Researcher: The starting design is an antibody Fv against the flagellar protein FliT from Amphritea, possibly one domain of it.

Target sequence: MFEIIRQAFELTKQMLAAVEQNNWDEVQRLQLARQQLMQQSETLPAPTDKPTSERISQLVIAMQEMNTHIAPLLQQRRQALIKESLQNNKGRKMAKAYKTP

Starting design: VH: QVQLQQSGAELVRPGTSVKVSCKASGYIFDDFLMEWIKQRPGQGLEWIGVIFSGVPFKNYNEKFRVKATLTADKSSSTAYMQLSSLTSDDSAVYFCARGLFSYWGQGTLVTVSA VL: DIVMTQAAPSVPVTPGESVSISCRSSKSLVDSDGNTALFWFLQRPGQSPQVLIYRGSNRASGVPDRFSGSGSGTAFTLRISRVEAEDVGVYYCMQTREASFTFGSGTRLEIK

Here is the predicted structure of the unmutated complex.
């Protein structure tokens, strides 16, 4: 478990840097990689010793702090892409486009 | 807007169990920890534990390791805390808080009465 | 467990003046990155706690600059300048250096 969470932490750190550089292809790649790591961890047993649990707790806290900076920028990027897509499809009315944020 | 909506007050008998819910909205539930905090009337705060639904990670205050069970349902963005073998010492307000303690639920009063 | 001590159970203050609230830890709160793993909270009457300061000195979003945190190692101070009526409540420090996270016993701010 610790190694998977440590890798997720490193990917989150790379995502923060990529977001700050507007490298959105890299952000998308990193999001998928992190999601796959988190899915792999779902079958793992919880750690049983306190030192390992403490190290994991500190990593997850640090990841969370980075996520508070990443999340609003991703949301802004998604809204910008939706707006651009709607403008490129002038003359089309798509009900699904209005249902997506 | 981030919101944490907790379930309503509970009046329960000693020796039973209770399950408190904390429904999250306005953010990606799997990206953040959920903390649970106890406050007995007129007293300070105690940290119960934390759950992270993004990975199967939980950590408990040793004082609460047997008393409390933390779970989460990703599909409903809801965290749960079950308290078992209730005694009068478990009578308190229980809060959920999103990680880094930046957003708190409104609290759930649990009263254990014979 | 790290013991967090707030020696003063209450502090009276006249509106417009400044006050300091103290907190001590039984162990250093400096983590491996050099950050101070300390939070300050305010709980107003009838409300949930709210974060004021994280990492010992960083103000949370929306917190006025008249609130400041200082200290390192094992001794910490929350300073409130130009105290206002809405500052009434109980102030808690909390460490996140080690699980189990622990709170101080709280210091009530009383305005005359």
């Amino acid at each position: 478990m610790f190694e998977i969470i440590r890798q997720a932490f490193e990917l989150t750190k790379q995502m923060l840097a990529a977001v700050e550089q507007n490298n959105w292809d890299e952000v998308q790649r990193l999001q998928l990689a992190r999601q796959q790591l988190m899915q792999q961890s779902e079958t793992l047993p919880a750690p049983t010793d306190k030192p390992t649990s403490e190290r994991i707790s500190q990593l997850v806290i640090a990841m969370q702090e980075m996520n508070t900076h990443i999340a609003p920028l991703l949301q802004q990027r998604r809204q910008a892409l939706i707006k651009e897509s709607l403008q490129n499809n002038k003359g089309r009315k798509m009900a699904k486009a209005y249902k997506t944020p | 807007q981030v919101q944490l909506q907790q379930s309503g007050a509970e009046l329960v008998r000693p020796g039973t169990s209770v399950k408190v819910s904390c429904k999250a909205s306005g953010y990606i539930f799997d990206d953040f920890l959920m903390e649970w905090i106890k406050q007995r009337p007129g007293q300070g705060l105690e940290w119960i534990g934390v759950i992270f639904s993004g990975v199967p990670f939980k950590n408990y205050n040793e004082k609460f390791r047997v008393k409390a069970t933390l779970t989460a349902d990703k599909s409903s963005s809801t965290a749960y805390m079950q308290l078992s073998s209730l005694t009068s010492d478990d009578s308190a307000v229980y809060f959920c808080a999103r990680g880094l303690f930046s957003y708190w639920g409104q609290g759930t009063l649990v009263t254990v009465s014979a | 467990d790290i013991v967090m001590t707030q020696a003063a159970p209450s502090v009276p203050v006249t509106p417009g003046e400044s006050v300091s609230i103290s907190c001590r830890s039984s162990k250093s709160l400096v983590d491996s990155d050099g950050n101070t793993a300390l939070f300050w909270f305010l709980q107003r009457p009838g409300q949930s706690p709210q974060v004021l300061i994280y990492r010992g000195s960083n103000r949370a979003s929306g917190v006025p600059d008249r609130f400041s945190g200082s200290g390192s190692g094992t001794a910490f101070t929350l300073r409130i300048s130009r105290v206002e009526a809405e500052d009434v409540g109980v102030y808690y420090c909390m460490q996140t250096r080690e699980a189990s996270f622990t709170f101080g016993s709280g210091t009530r701010l009383e305005i005359k």

How does it sit?

Modeller: Mostly against helices. All structures and changes in binding here are predictions, not measurements. Numbering is sequential along each chain, and residues without a VH or VL label are FliT's.

CDR-H2 lies along a largely hydrophobic surface including Ile5, Met38, Ile56 and Val60, while CDR-H1 and CDR-H3 meet around Gln64. CDR-L3 reaches Glu54, Gln58 and Ile61. Salt bridges join VH Asp31 to Arg34, VH Lys74 to Glu42 and VL Arg55 to Glu65.

Researcher: What does VH p.Phe52Ile + VL p.Thr96Ala do?

Modeller: The calculation disfavors it. In the parent sequence, VH Phe52 rests against Val60 and VL Thr96 grazes Gln58. The new design has no reliable placement, so neither mutation can be singled out.

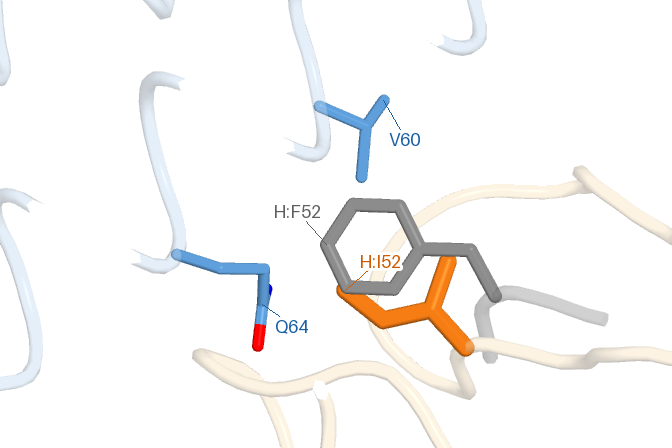
VH p.Phe52Ile near Val60 and Gln64, with the old side chain gray, the new one orange and target residues blue. Here and below, any dashes link polar atoms that lie close in one sampled model; the discussion ignores those that don't recur across predictions.

Researcher: And VH p.Asp31Ala, in CDR-H1?

Modeller: It is disfavored, and the binding mode becomes uncertain. Aspartate pairs with Arg34 and makes a backbone hydrogen bond to Asn67. Alanine may offer too little to this polar patch.

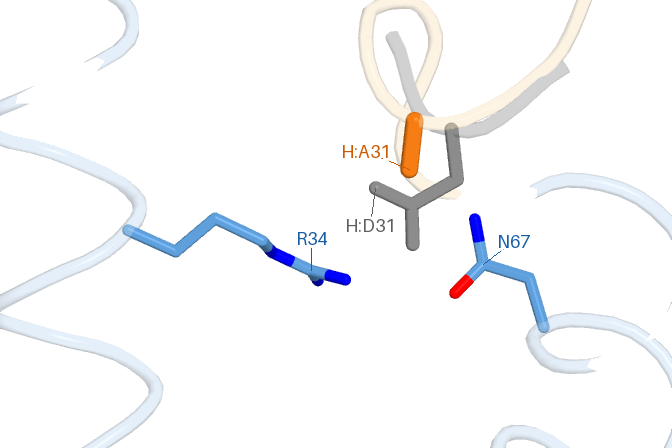
VH p.Asp31Ala with Arg34 and Asn67.

Researcher: What about VH p.Val55Ile + VL p.Glu98Asp?

Modeller: Conservative as they are, the pair is disfavored. VH Val55 nestles against Ile5, Met38 and Ser41, while VL Glu98 only brushes Glu54 and Gln58. With no trustworthy pose, the cause stays open.

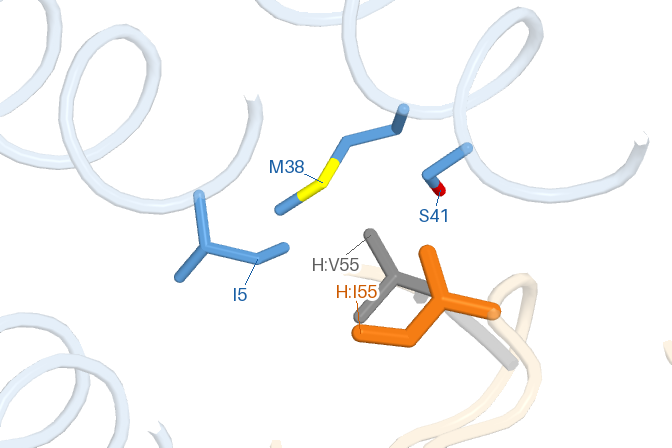
VH p.Val55Ile with Ile5, Met38 and Ser41.

Researcher: VL p.Arg55Tyr, in CDR-L2?

Modeller: The calculation disfavors that and cannot settle on a pose. Tyrosine lacks the charge for arginine's salt bridge to Glu65, a likely reason.

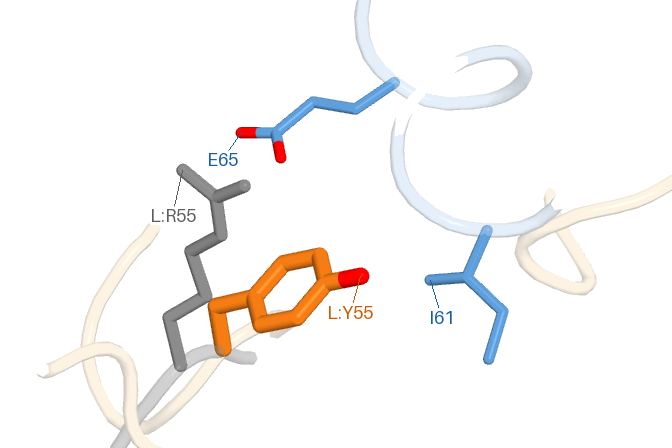
VL p.Arg55Tyr with Ile61 and Glu65.

Researcher: How does VH p.Phe57Val + VL p.Arg55Ile fare?

Modeller: It is disfavored, with no dependable placement. It removes both the ring lying against Ile56 and Ser57 and the charge facing Glu65, and either could matter.

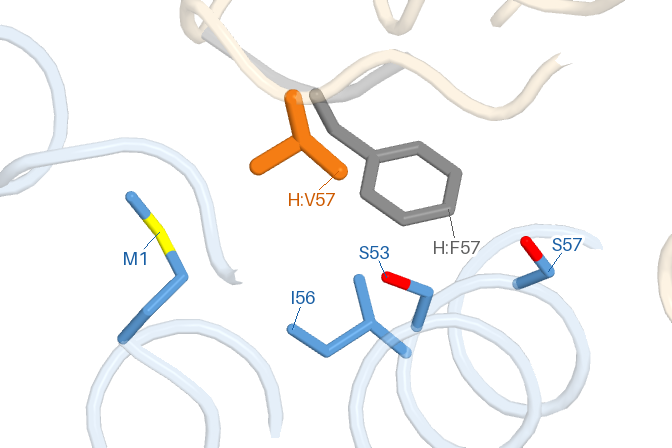
VH p.Phe57Val with Met1, Ser53, Ile56 and Ser57.

Researcher: What of VH p.Asp30Thr + VH p.Gly54Phe?

Modeller: This is strongly favored and becomes the parent sequence. VH Asp30 has no lasting contact, and VH Gly54 scarcely reaches Met38. Now the threonine meets Met38, and the phenylalanine lies against Ala8, Arg34, Leu37 and Met38, its backbone hydrogen-bonding to Ser41. Nearby, VH Phe52 gains Ile5 and VH Val55 gains Met1. Covering this hydrophobic surface plausibly helps, though the mutations share the credit.

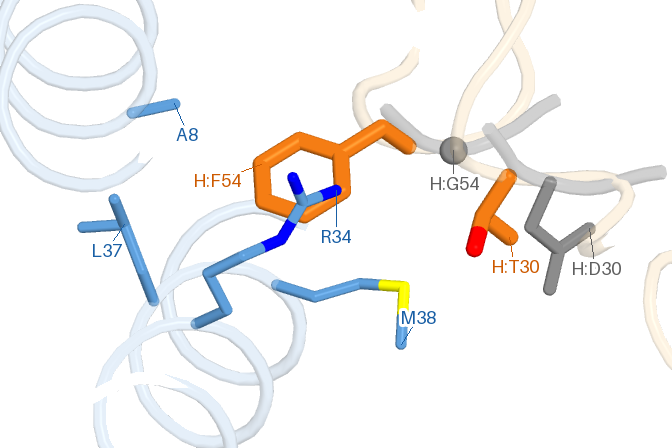
VH p.Asp30Thr + VH p.Gly54Phe with Ala8, Arg34, Leu37 and Met38.

Researcher: In CDR-H3, VH p.Gly99Tyr + VH p.Leu100Lys?

Modeller: The calculation disfavors it. Where glycine skims Gln64, tyrosine contacts Gln64 and Thr68 and hydrogen-bonds to Glu65. Lysine trades leucine's contacts with Gln64 and Glu65 for a salt bridge to Glu65. However, VH Phe32 loses Gln64, VH Phe52 loses Ile5 and VH Phe57 loses Met1, so the new polar bonds may cost packing elsewhere.

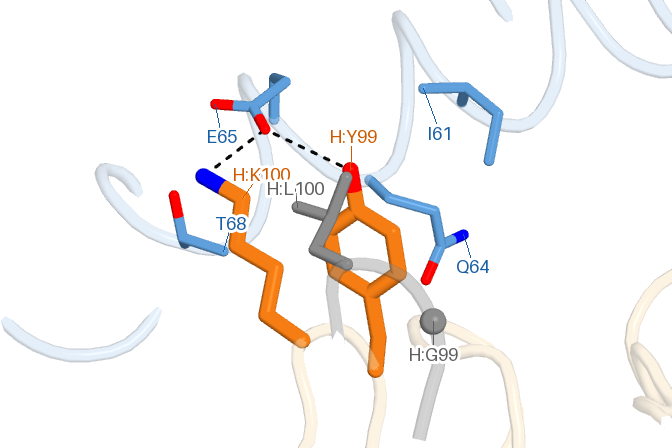
VH p.Gly99Tyr + VH p.Leu100Lys with Ile61, Gln64, Glu65 and Thr68.

Researcher: And VH p.Val55Ile + VH p.Phe57Ser?

Modeller: Strongly disfavored, with no credible pose. In the parent sequence, valine touches Met1, Ile5 and Ser41, and phenylalanine spans Met1, Pro47, Ser53 and Ile56. Serine probably cannot cover that surface, but isoleucine may contribute too.

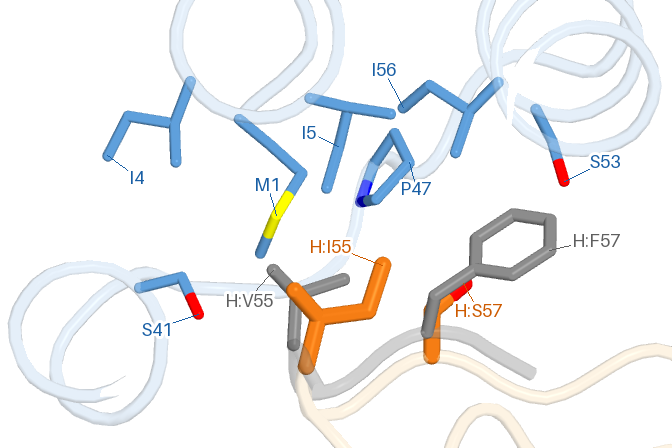
VH p.Val55Ile + VH p.Phe57Ser with Met1, Ile4, Ile5, Ser41, Pro47, Ser53 and Ile56.

Researcher: What happens with VH p.Phe54Leu + VL p.Ala99His?

Modeller: The design is disfavored. Leucine keeps Arg34 and Met38 but loses Ala8, Leu37 and the bond to Ser41. Histidine hydrogen-bonds to Ser57, replacing alanine's backbone bond to Glu54. VH Phe57 also slips off Pro47 and Ser53. Thinner hydrophobic coverage is one possible cause.

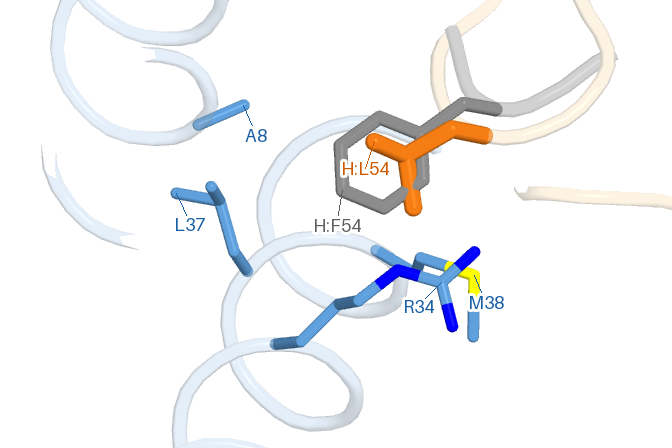
VH p.Phe54Leu with Ala8, Arg34, Leu37 and Met38.

Researcher: VH p.Asp31Thr + VH p.Ser102Gln?

Modeller: The calculation favors it, so both enter the parent sequence. Threonine keeps the backbone bond to Asn67 but gives up the Arg34 salt bridge, which appears dispensable in this background. Neither residue at VH 102 steadily touches FliT. These contacts don't explain the gain.

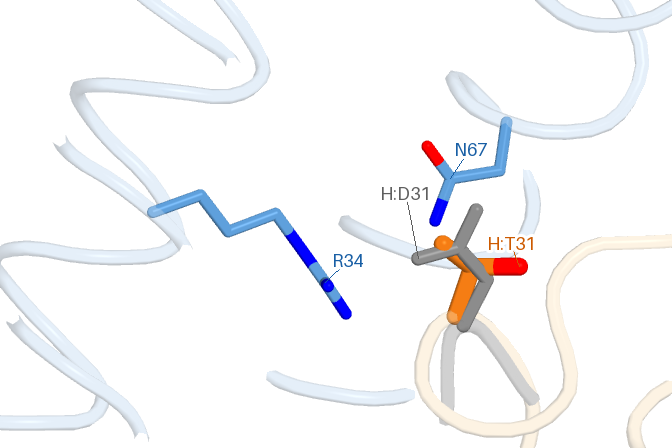
VH p.Asp31Thr with Arg34 and Asn67.

Researcher: How about VH p.Leu33Ile + VL p.Ala99Glu?

Modeller: That combination is disfavored. Isoleucine retains leucine's contact and backbone bond with Gln64 but loses Val60. Glutamate bonds to Ser57, and the backbone bond to Glu54 disappears, as with histidine. That shared loss is suggestive, but neither design isolates it.

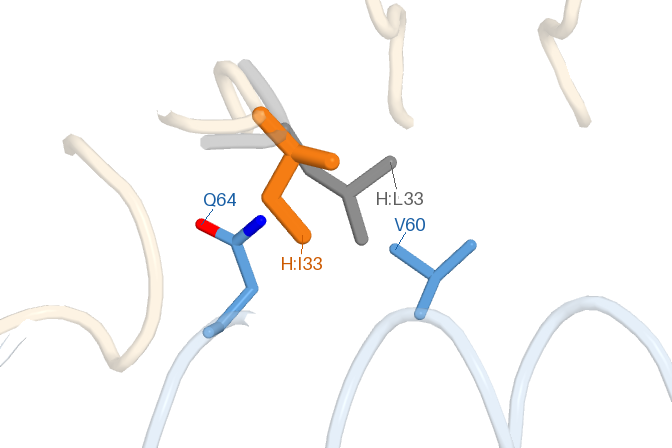
VH p.Leu33Ile with Val60 and Gln64.

Researcher: VH p.Thr30Ile on its own?

Modeller: It is strongly disfavored. In the current parent sequence, VH Thr30 hydrogen-bonds to Arg34 through both side chain and backbone. Isoleucine still touches Met38 but loses those bonds, suggesting that the hydroxyl matters more than added hydrophobic bulk.

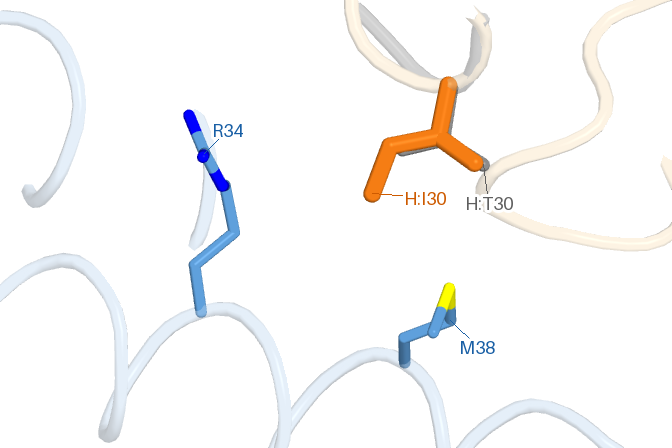
VH p.Thr30Ile with Arg34 and Met38.

Researcher: And VH p.Thr31Glu?

Modeller: The calculation disfavors it. Glutamate keeps the backbone bond to Asn67 and leans against that residue, but forms no salt bridge with Arg34. Since alanine also fares poorly in the starting design, a compact polar residue may fit best.

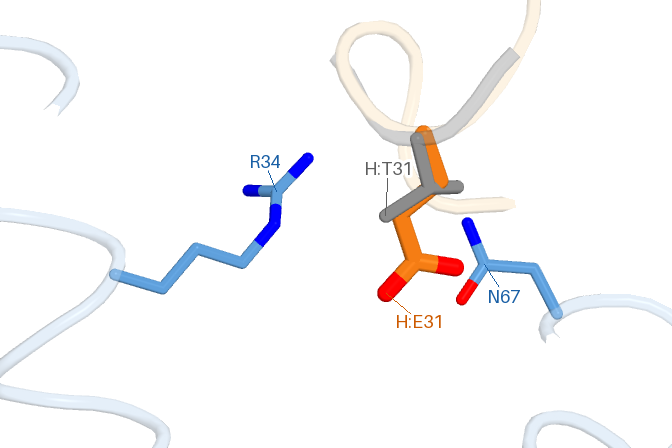
VH p.Thr31Glu with Arg34 and Asn67.

Researcher: What does VH p.Leu33Thr do?

Modeller: It is favored and joins the parent sequence. Threonine keeps leucine's contact and backbone bond with Gln64 and adds a side-chain hydrogen bond to it, while VH Phe52 gains Met63. Like isoleucine, it loses Val60, so the hydroxyl's bond probably makes the difference.

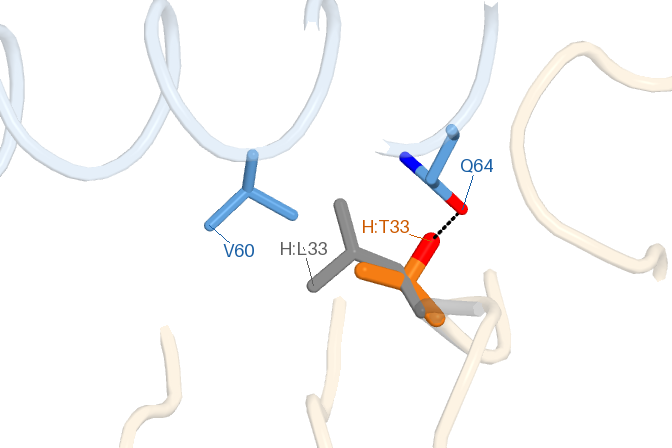
VH p.Leu33Thr with Val60 and Gln64.

Researcher: What about VH p.Phe52Ile alone?

Modeller: It comes out disfavored. Phenylalanine bridges Ile5, Val60 and Met63, whereas isoleucine reaches only Val60, and VH Phe57 loses Met1. The ring's reach seems to matter.

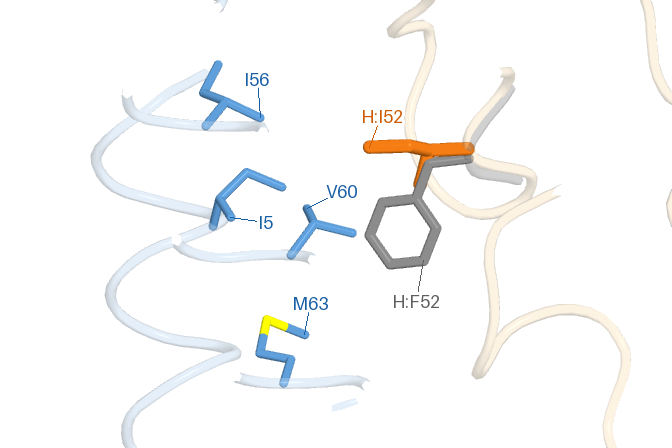
VH p.Phe52Ile with Ile5, Ile56, Val60 and Met63.

Researcher: VH p.Gly99Asp + VL p.Phe101Val?

Modeller: The calculation strongly disfavors it and leaves the placement unresolved. VH Gly99 makes only glancing contact with Gln64, and VL Phe101 covers Ile61. Adding an acid near Glu65 or shrinking that cover could each be costly.

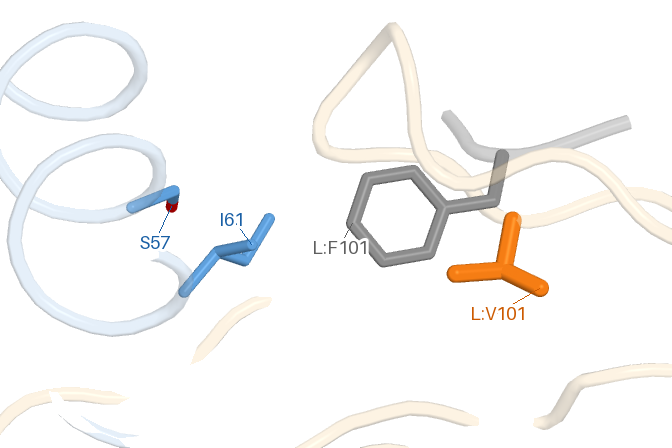
VL p.Phe101Val with Ser57 and Ile61.

Researcher: And VH p.Phe32Gln + VH p.Val55Glu?

Modeller: Strongly disfavored, without a convincing pose. VH Phe32 lies across Gln64, Asn67 and Thr68, and VH Val55 against Met1, Ile5 and Ser41. Both become polar, one charged beside hydrophobic residues, and their effects cannot be separated.

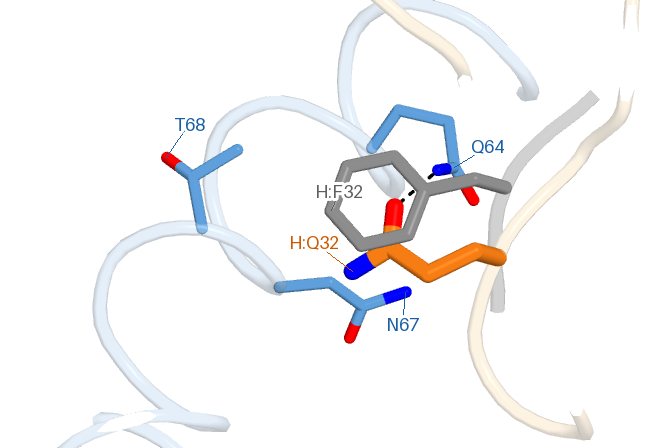
VH p.Phe32Gln with Gln64, Asn67 and Thr68.

Researcher: How does VH p.Phe57Trp compare?

Modeller: The calculation is about indifferent, so phenylalanine stays. Tryptophan keeps Met1, Pro47, Ile56 and Ser57, and the contact with Ser53 becomes a hydrogen bond. Either ring seems to serve.

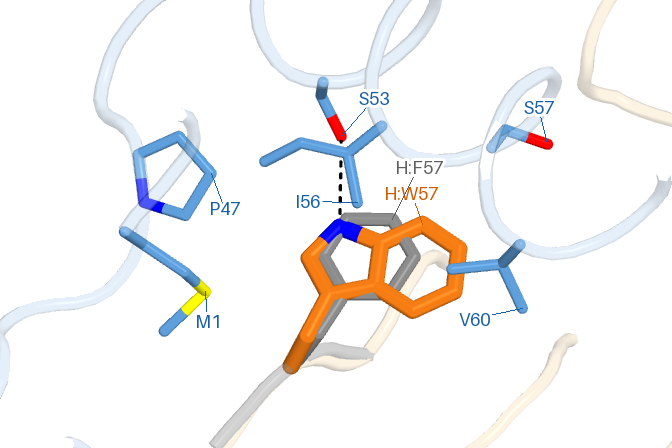
VH p.Phe57Trp with Met1, Pro47, Ser53, Ile56, Ser57 and Val60.

Researcher: Which design is best overall?

Modeller: The one carrying VH p.Asp30Thr + VH p.Asp31Thr + VH p.Leu33Thr + VH p.Gly54Phe + VH p.Ser102Gln. It is strongly favored over the start, with a confidently predicted interface.

Final design: VH: QVQLQQSGAELVRPGTSVKVSCKASGYIFTTFTMEWIKQRPGQGLEWIGVIFSFVPFKNYNEKFRVKATLTADKSSSTAYMQLSSLTSDDSAVYFCARGLFQYWGQGTLVTVSA VL: DIVMTQAAPSVPVTPGESVSISCRSSKSLVDSDGNTALFWFLQRPGQSPQVLIYRGSNRASGVPDRFSGSGSGTAFTLRISRVEAEDVGVYYCMQTREASFTFGSGTRLEIK

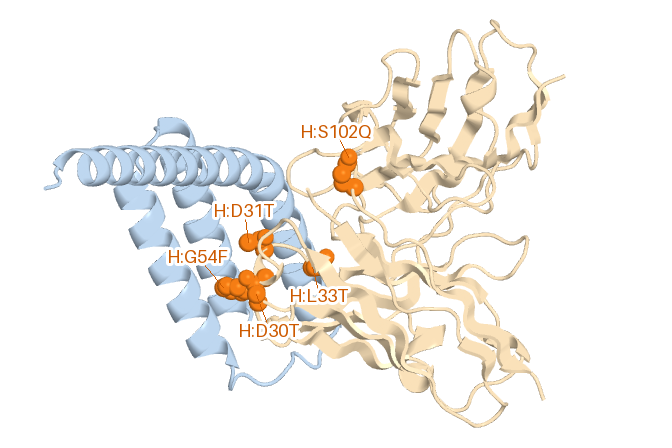
The final complex, with FliT pale blue, the Fv pale orange and side chains differing from the start as orange spheres.

Researcher: So what does FliT want from a binder?

Modeller: The predictions favor aromatic rings in CDR-H2: VH Phe52 across Ile5, Val60 and Met63, VH Phe54 over Ala8, Leu37 and Met38, and phenylalanine or tryptophan at VH 57. In CDR-H1 they favor small polar side chains, with threonines at VH 30 and 33 bonding to Arg34 and Gln64, and another at VH 31 beside Asn67. They also favor keeping VL Arg55 opposite Glu65.

On weaker evidence from paired mutations, they support retaining VH Phe32, VH Val55, VH Gly99, VH Leu100, VL Ala99 and VL Phe101. They argue against shrinking the rings, removing the hydroxyl at VH 30, or adding charge just because an opposite charge lies nearby.